The target is a protein from Streptomycetaceae that contains a TipAS antibiotic-recognition domain, and the binder is a nanobody, numbered sequentially along its chain. Structures and binding effects here are all model predictions, not experimental findings.

Target sequence: MKFWGSKKKLPTPTEDAAVAARLVEGWFRSMDPSAAADLTRRWEQSGRLDPDEARRFAAWHRERVRLYMLNATTSDGPSTQRGSPEDFERFRTEALSVAEDLGALGRWLKAEGYE

Starting nanobody: QVQLQESGGGLVQPGGSLRLSCAASGDFVLVERVGWYRQSPGKQRELVATISIDGDTYHVYSVKGRFTISRENAKNAWYLQMNSLKPEDTGVYYCHAFDFHGRESWGQGTQVTVSS

Modelled complex:
């Protein structure tokens, strides 16, 4: 078995799009439910964001990158709520998962021409 | 995953005040939105207020001006300050959260009873 299973470290555009769809829907949930209803409907119909929505979502992404960097690089962040080595490792695993999704979203925003 | 613990419920007279607290623990980096929901006897659970990680708040009409959702700065704790309480505010109040991955968590609830 010479397939390493991990030979491809860069995600495909289809994988990035799947992550992006989850995050777009998460963005809808982060806003006023009544405002989100129209956005959700348009998104389900087309899979696209209009120019104003795209700018707001790109800003949302940049803010999450900023918040992630703040939380992941300050050693006193949420991980201190546990204090055990196992708790710290679980926090680190979660932080890497968030970073991967933020990266996928950044690649998707470029690929869609939203940035 | 976010784990939530509510506290601060109790029995209070009409016109009184209570402050509910919700503390988050568990494996998370970003908690995108926290909300308070309530369930009155014989009714379905309904939204009361939300606050996003960006600081945006929403309050349903029936509590606007009386209840205030807030976040403790530099901590993973959220509050619902409830003023001018009415008997119709009676119910079990639940904390709810979405994390960055869209995973949802609910607390076990805290009873609020407004009665003379």
């Amino acid at each position: 078995m010479k397939f390493w299973g991990s030979k491809k470290k860069l995600p495909t555009p289809t994988e990035d799009a799947a992550v992006a769809a989850r995050l777009v829907e998460g963005w809808f949930r982060s806003m006023d439910p009544s405002a989100a209803a129209d956005l959700t409907r348009r998104w389900e119909q087309s899979g696209r964001l209009d120019p104003d929505e795209a700018r707001r979502f790109a800003a949302w992404h940049r803010e999450r990158v900023r918040l992630y960097m703040l939380n992941a690089t300050t050693s006193d962040g949420p991980s201190t709520q546990r204090g055990s080595p196992e708790d710290f490792e679980r926090f680190r695993t979660e932080a890497l998962s968030v970073a991967e999704d933020l990266g996928a979203l950044g690649r998707w925003l470029k690929a869609e021409g939203y940035e | 995953q976010v784990q939530l613990q509510e506290s601060g419920g109790g029995l209070v007279q009409p016109g009184g005040s209570l402050r509910l607290s919700c503390a988050a623990s568990g494996d998370f980096v970003l908690v995108e939105r926290v909300g308070w929901y309530r369930q009155s006897p014989g009714k379905q659970r309904e939204l009361v207020a939300t606050i996003s990680i960006d600081g945006d708040t929403y309050h349903v009409y029936s509590v606007k001006g009386r209840f205030t959702i807030s976040r403790e700065n530099a901590k993973n704790a959220w509050y619902l300050q409830m003023n001018s309480l009415k008997p119709e505010d009676t119910g079990v109040y639940y904390c709810h959260a979405f994390d960055f991955h869209g995973r949802e968590s609910w607390g076990q609830g805290t009873q609020v009873t407004v009665s003379s």

The site is mostly helical. Target residues L23, W60, V98 and L102 form a hydrophobic pocket, while L67, Y68, F91 and A95 offer more nonpolar surface. Charged residues lie around them, including R22, R29, R64, R90, E63, E94 and D101. Each variant is compared with the parent sequence, meaning the best design so far.

What happens to binding if we go with G26→F/D54→R? It is predicted to get much weaker, and the model cannot place the binder reliably. G26 in CDR1 has no lasting contact, while D54 in CDR2 forms a salt bridge with target R64. Arginine would turn that attraction into repulsion, though the bulky phenylalanine could also be responsible.

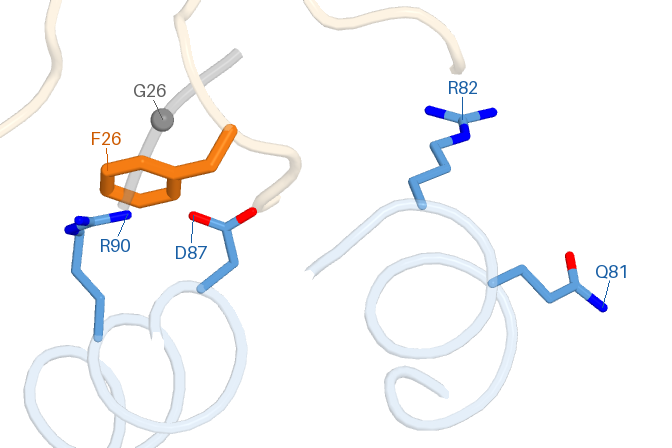
G26→F near target Q81, R82, D87 and R90, with the old side chain gray, the new one orange and target residues blue. These views use one predicted model apiece and draw its polar contacts as dashes; the text goes by what most predictions agree on, which may be fewer bonds.

Would E32→D/S52→Y leave the binder holding the target any differently? Yes, far more weakly by prediction, with no dependable docking. E32 in CDR1 also pairs with target R64, and the shorter aspartate may not reach. In CDR2, tyrosine may crowd the spot where S52 just brushes target S30.

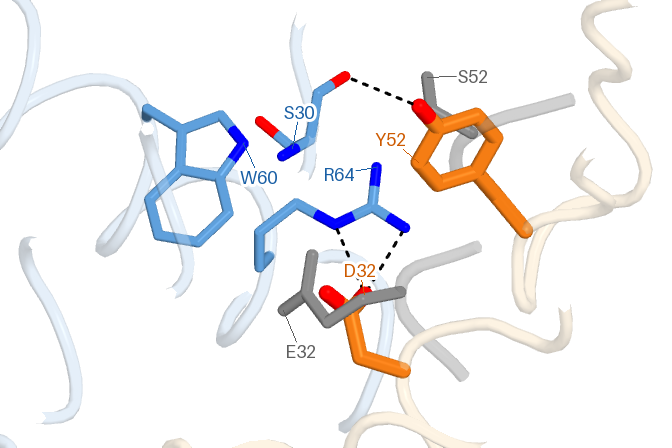
E32→D/S52→Y with target S30, W60 and R64.

Tighter or looser binding after D54→M/R103→V? Much looser, the model predicts, and the binder's position becomes uncertain. Two salt bridges are given up, from D54 to target R64 and from R103 in CDR3 to target E94. Hydrophobic replacements probably suit these charged neighbors poorly.

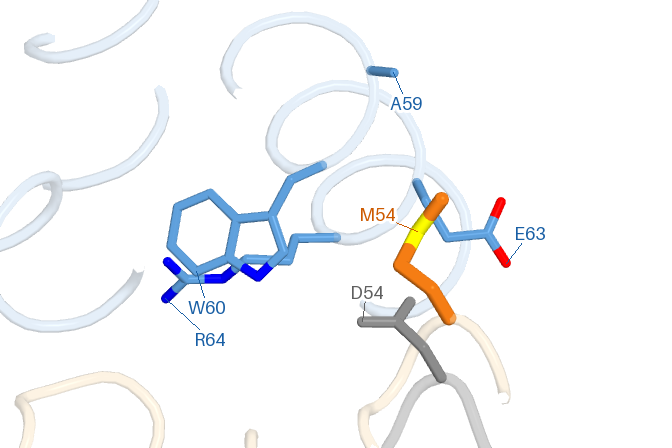
D54→M with target W60, E63 and R64.

Should F98→S/F100→Y be considered a gain-of-binding variant? No, it is predicted to lose binding heavily, leaving no credible complex. Both mutations are in CDR3, where F98 rests against target R29 and F100 fills the pocket among target L23, W60, R64, V98, D101 and L102. Shrinking the first ring or making the second more polar could each cost packing.

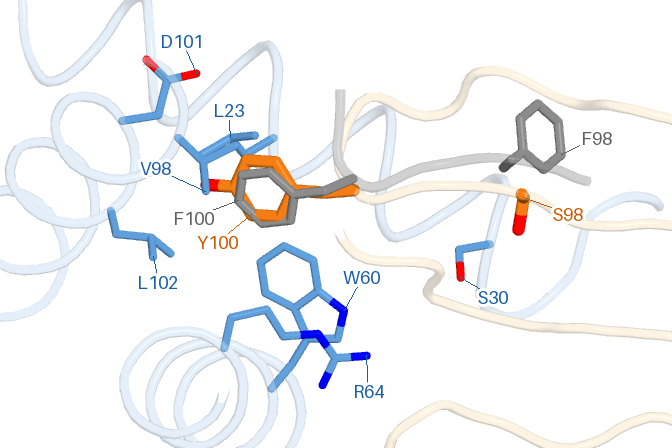
F98→S/F100→Y with target L23, S30, W60, V98 and L102.

Should F100→V go into the affinity-maturation round? No; it seems to undermine predicted binding severely, and no reliable arrangement emerges. This mutation stands alone, so the loss belongs to position 100. Valine is hydrophobic but probably too short to span the pocket as phenylalanine does.

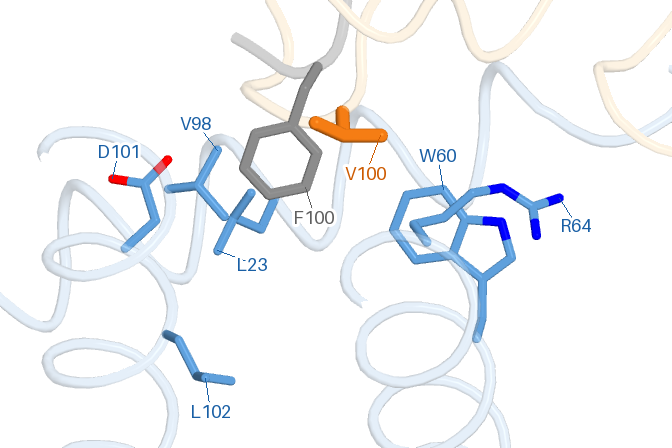
F100→V with target L23, W60, V98 and L102.

True or false: relative to the parent sequence, D54→Y/F100→L would favor binding. False; it is predicted to disfavor binding strongly, with the docking unresolved. Leucine is larger than valine but lacks the flat ring that lies against target W60 and its neighbors. Tyrosine also removes the charge facing target R64, so either mutation may be the cause.

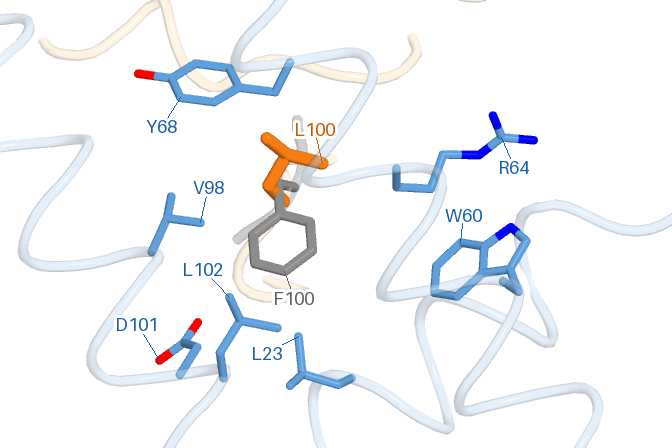
F100→L with target L23, W60, R64, V98 and L102.

What does V29→E/Y58→F do to binding? The modelled binding falls sharply, and the binder finds no settled position. V29 in CDR1 nestles against target Y68, F91, E94 and A95, with a backbone hydrogen bond to N71. Glutamate would put an acid on this largely nonpolar patch, beside another acid. That seems the likelier problem, since Y58 in CDR2 only grazes target D32.

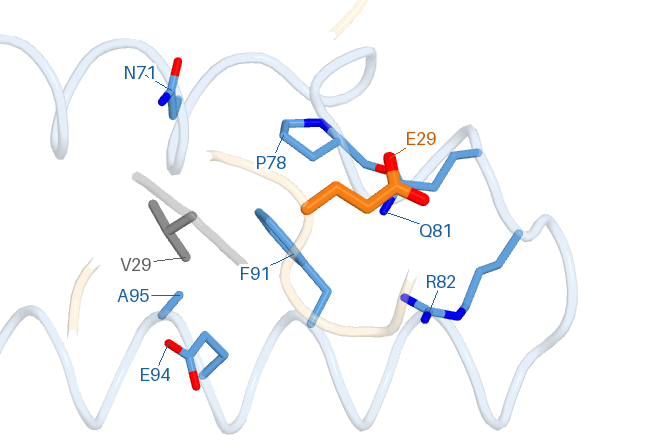
V29→E, laid onto the earlier design's pose, with target N71, F91, E94 and A95.

Would I53→F/Y58→W change how the binder holds the target? Yes, the predicted hold is far weaker, with no trustworthy placement. I53 leans on target L67, and Y58 sits at the edge of the interface. Both mutations add aromatic bulk to CDR2, which may fit poorly, but their effects cannot be separated.

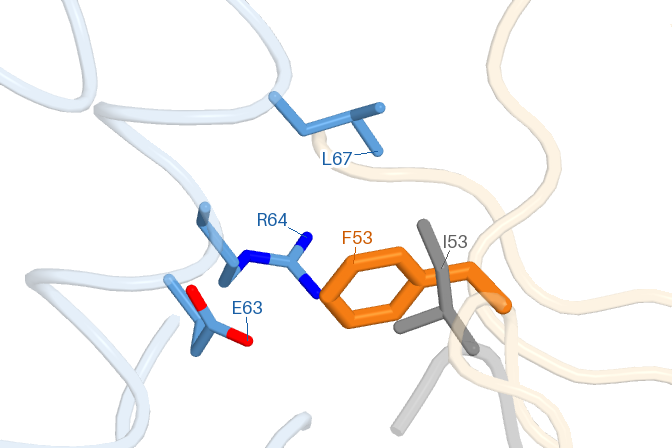
I53→F with target E63, R64 and L67.

Tighter or looser after Y58→N/H101→K? Tighter, by prediction. H101 in CDR3 hydrogen-bonds to target S97 and D101. Lysine keeps the S97 bond and the packing against S97 and V98, and forms a salt bridge with D101, although it comes near the positive R22. N58 makes no lasting contact, and binder F100 stops touching target D101. The new charge pair plausibly helps, but neither mutation is tested alone. Both enter the parent sequence.

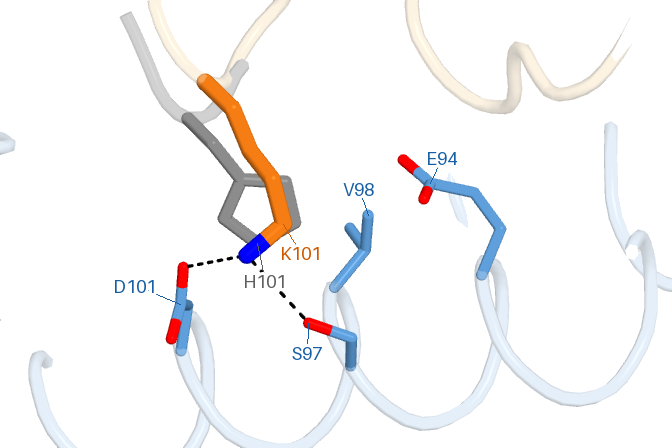
H101→K with target E94, S97, V98 and D101.

Is D27→Y/R103→Y a gain-of-binding variant? No, it loses binding in the model. Y27 in CDR1 lies against target R90 and F91, and Y103 against R22, but the salt bridges to R90 and E94 are gone. Binder F28 and E32 gain packing, while V29 loses target Y68, A95 and its bond to N71. The added contacts apparently do not repay those losses.

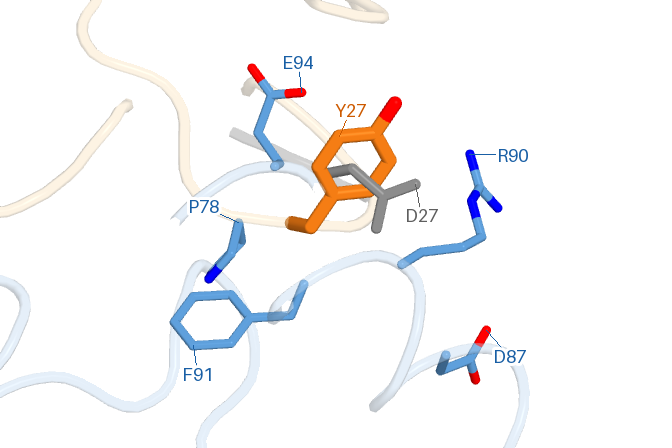
D27→Y with target D87, R90, F91 and E94.

Does E32→R/F100→Y belong in the affinity-maturation round? No; predicted binding suffers badly, and the complex is no longer well defined. Arginine puts a positive charge where E32 pairs with target R64, and tyrosine brings a hydroxyl to the hydrophobic pocket. Either could be enough.

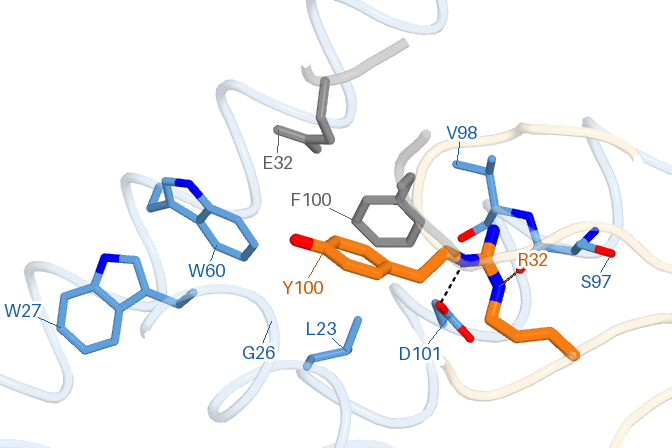
E32→R/F100→Y with target L23, W27, W60, V98 and D101.

True or false: F100→Y by itself would favor binding. False; it would greatly disfavor predicted binding, again with no reliable docking. One hydroxyl is the only difference, so the pocket probably lacks room or a hydrogen-bond partner for it. Taken with valine and leucine, this suggests a close fit to phenylalanine's size and nonpolar character.

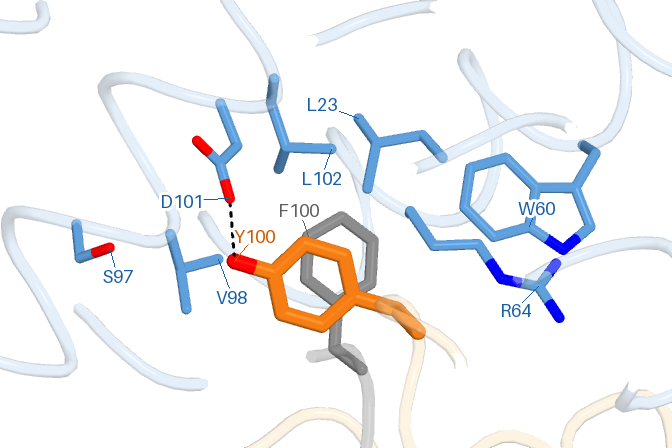
F100→Y with target L23, W60, V98 and L102.

What happens if we go with L30→G? Predicted binding gets weaker. L30 in CDR1 packs against target R64 and L67, whereas glycine only skims L67 and N71. Binder E32 gains some packing on R64, but this evidently does not replace the leucine. Glycine may also make the loop more flexible.

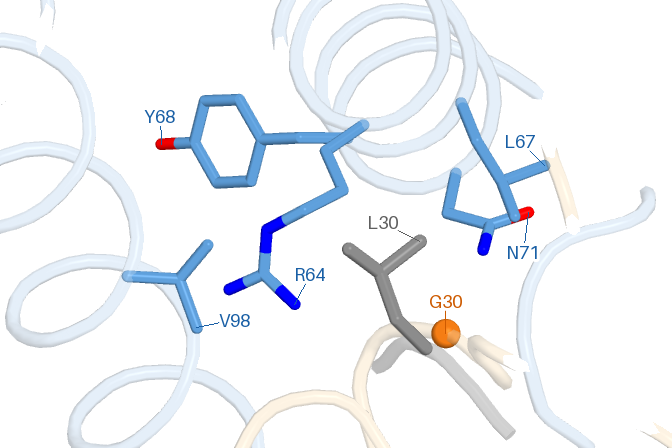
L30→G with target R64, L67, Y68 and N71.

Would D27→Y/I53→F bind any differently from the parent sequence? Yes, more weakly in the model, and the binder shifts on the target. F53 touches target E63 and R64 as well as L67, while Y27 trades the R90 salt bridge for contact with F91. Binder F28 also reaches F91, but V29 loses target Y68, E94 and the N71 bond. Both variants with Y27 disturb V29, hinting that this ring unsettles CDR1.

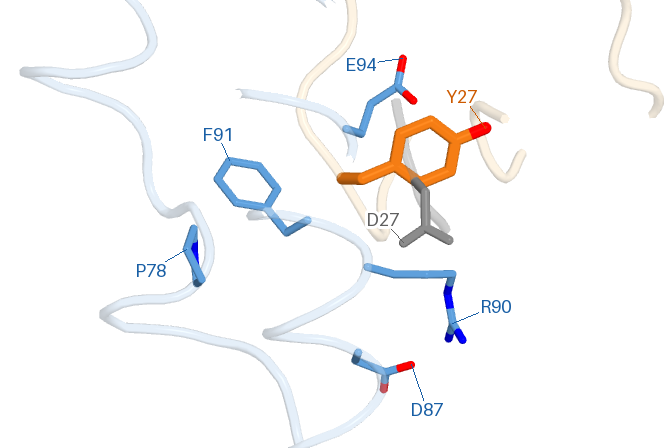
D27→Y with target P78, R90, F91 and E94.

Is binding tighter or looser after V29→N/F98→L? Looser, the model predicts. Polar N29 gives up valine's packing on target Y68, F91, E94, A95 and V98, and only brushes N71. Binder F28 picks up Y68, N71 and F91 instead. L98 still touches target R29 and adds S30, so the loss at binder position 29 is the likelier cause.

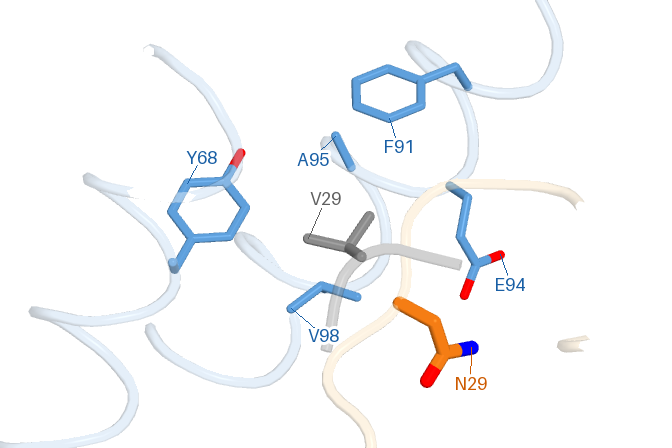
V29→N with target Y68, F91, E94, A95 and V98.

Should E104→D count as a gain-of-binding variant? Yes, it is predicted to gain binding. E104 in CDR3 has no lasting contact, but aspartate forms a salt bridge with target R29, while binder K101 loses some packing on target S97. The charge is unchanged, so the shorter side chain presumably positions it better. D104 joins the parent sequence.

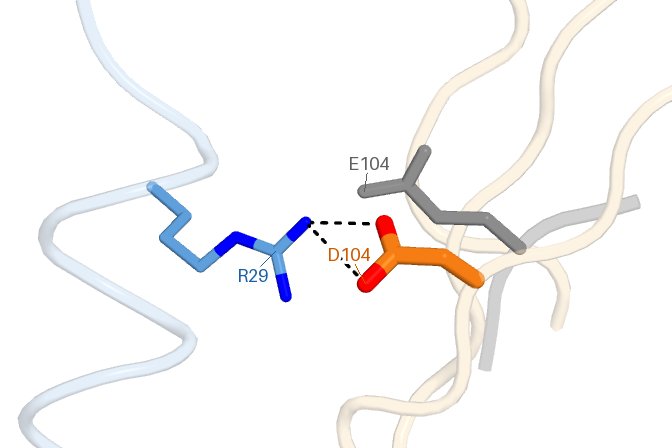
E104→D with target R29.

Should D27→E/F98→E go forward into affinity maturation? No; it seems to cut predicted binding drastically. E98 does form a salt bridge with target R29, but no longer touches S30. E27 loses target R90 and lies near the like-charged E94. Binder V29 and L30 also lose contacts, and binder R33 sits close to the positive target R29. One new charge pair appears unable to offset so much disruption.

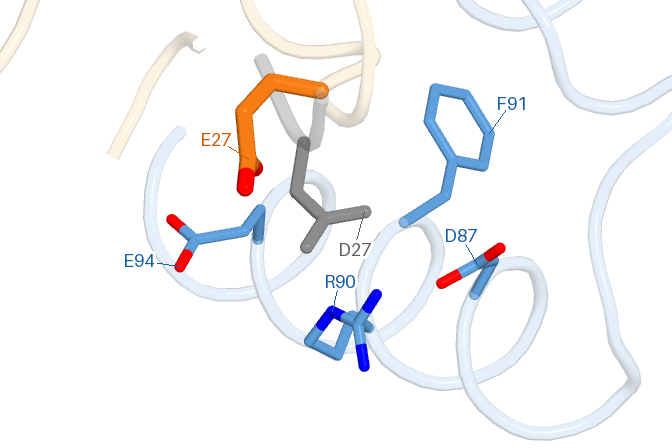
D27→E with target D87, R90, F91 and E94.

True or false: R33→K/D104→Q would favor binding. False; the model has it disfavoring binding by a wide margin. R33 in CDR1 hydrogen-bonds to the backbone of target R29, whereas lysine only grazes R29, S30 and M31. Neutral Q104 loses the salt bridge with R29, and binder D27 loses packing on target R90. These changes suggest a weaker grip but may not explain the size of the drop.

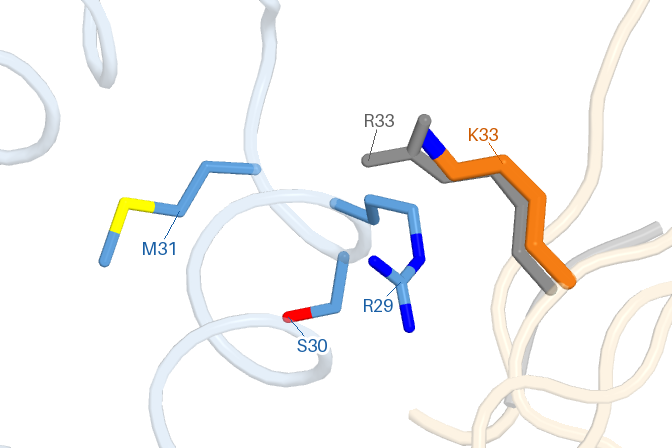
R33→K with target R29, S30 and M31.

What happens to binding with R33→S/I53→L? It is predicted to improve. S33 gives up the backbone hydrogen bond and sits against target S30, while L53 covers target R64 as well as L67. CDR2 gains further contacts: T50 meets target P33, S52 packs against S30, and N58 hydrogen-bonds to the backbone of M31. The smaller serine may let the surfaces close up, though leucine may contribute as much. Both mutations are kept.

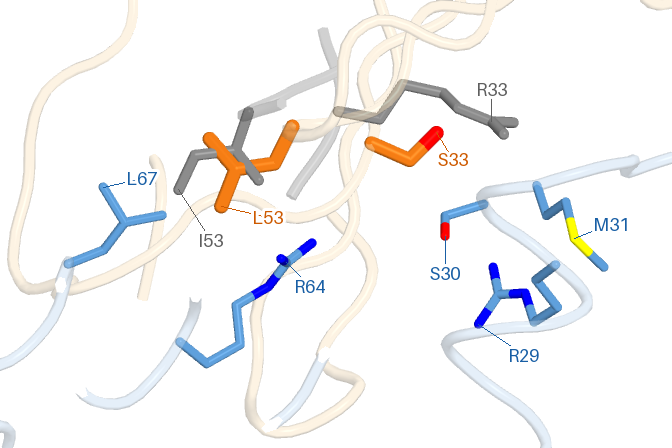
R33→S/I53→L with target R29, S30, M31, R64 and L67.

The best design overall carries R33→S/I53→L/Y58→N/H101→K/E104→D. Its interface is modelled with confidence, and its predicted binding is far better than that of the starting nanobody.

Final nanobody: QVQLQESGGGLVQPGGSLRLSCAASGDFVLVESVGWYRQSPGKQRELVATISLDGDTNHVYSVKGRFTISRENAKNAWYLQMNSLKPEDTGVYYCHAFDFKGRDSWGQGTQVTVSS

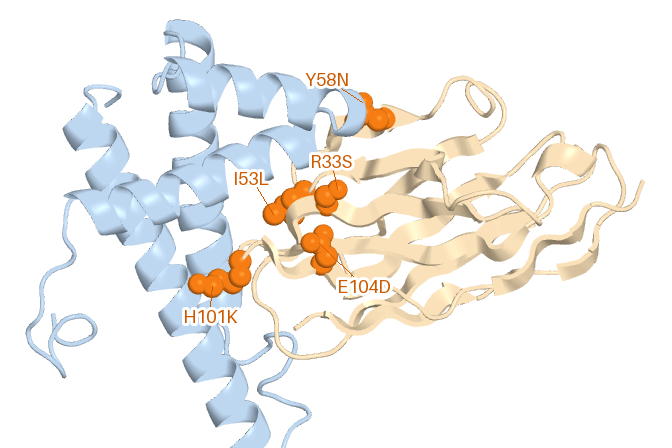
The whole final complex, with the target pale blue, the binder pale orange and side chains that differ from the start shown as orange spheres.

What does this target want from a binder? The predictions favor phenylalanine at binder position 100, in the pocket formed by target L23, W60, V98 and L102. They also favor aliphatic side chains at binder V29, L30 and L53, along the surface that includes target A95, V98, L67 and R64. Binder F98 lies against target R29 and S30, and the modest side chains of S33 and N58 accompany closer contact with target S30, M31 and P33.

Around this core, the predictions favor complementary charges. Binder D27 faces target R90, E32 and D54 face R64, and D104 faces R29. Binder K101 pairs with target D101, and R103 with E94. Side-chain length can matter as well as charge, as position 104 shows.

The clearest mutations to avoid are valine or tyrosine at binder position 100 and glycine at 30, each tested alone. Paired mutations also argue against polar residues at 29, larger aromatics at 27 and 53, and removing or reversing the charges in established salt bridges. New contacts tend not to improve predicted binding when they come at the expense of these anchors.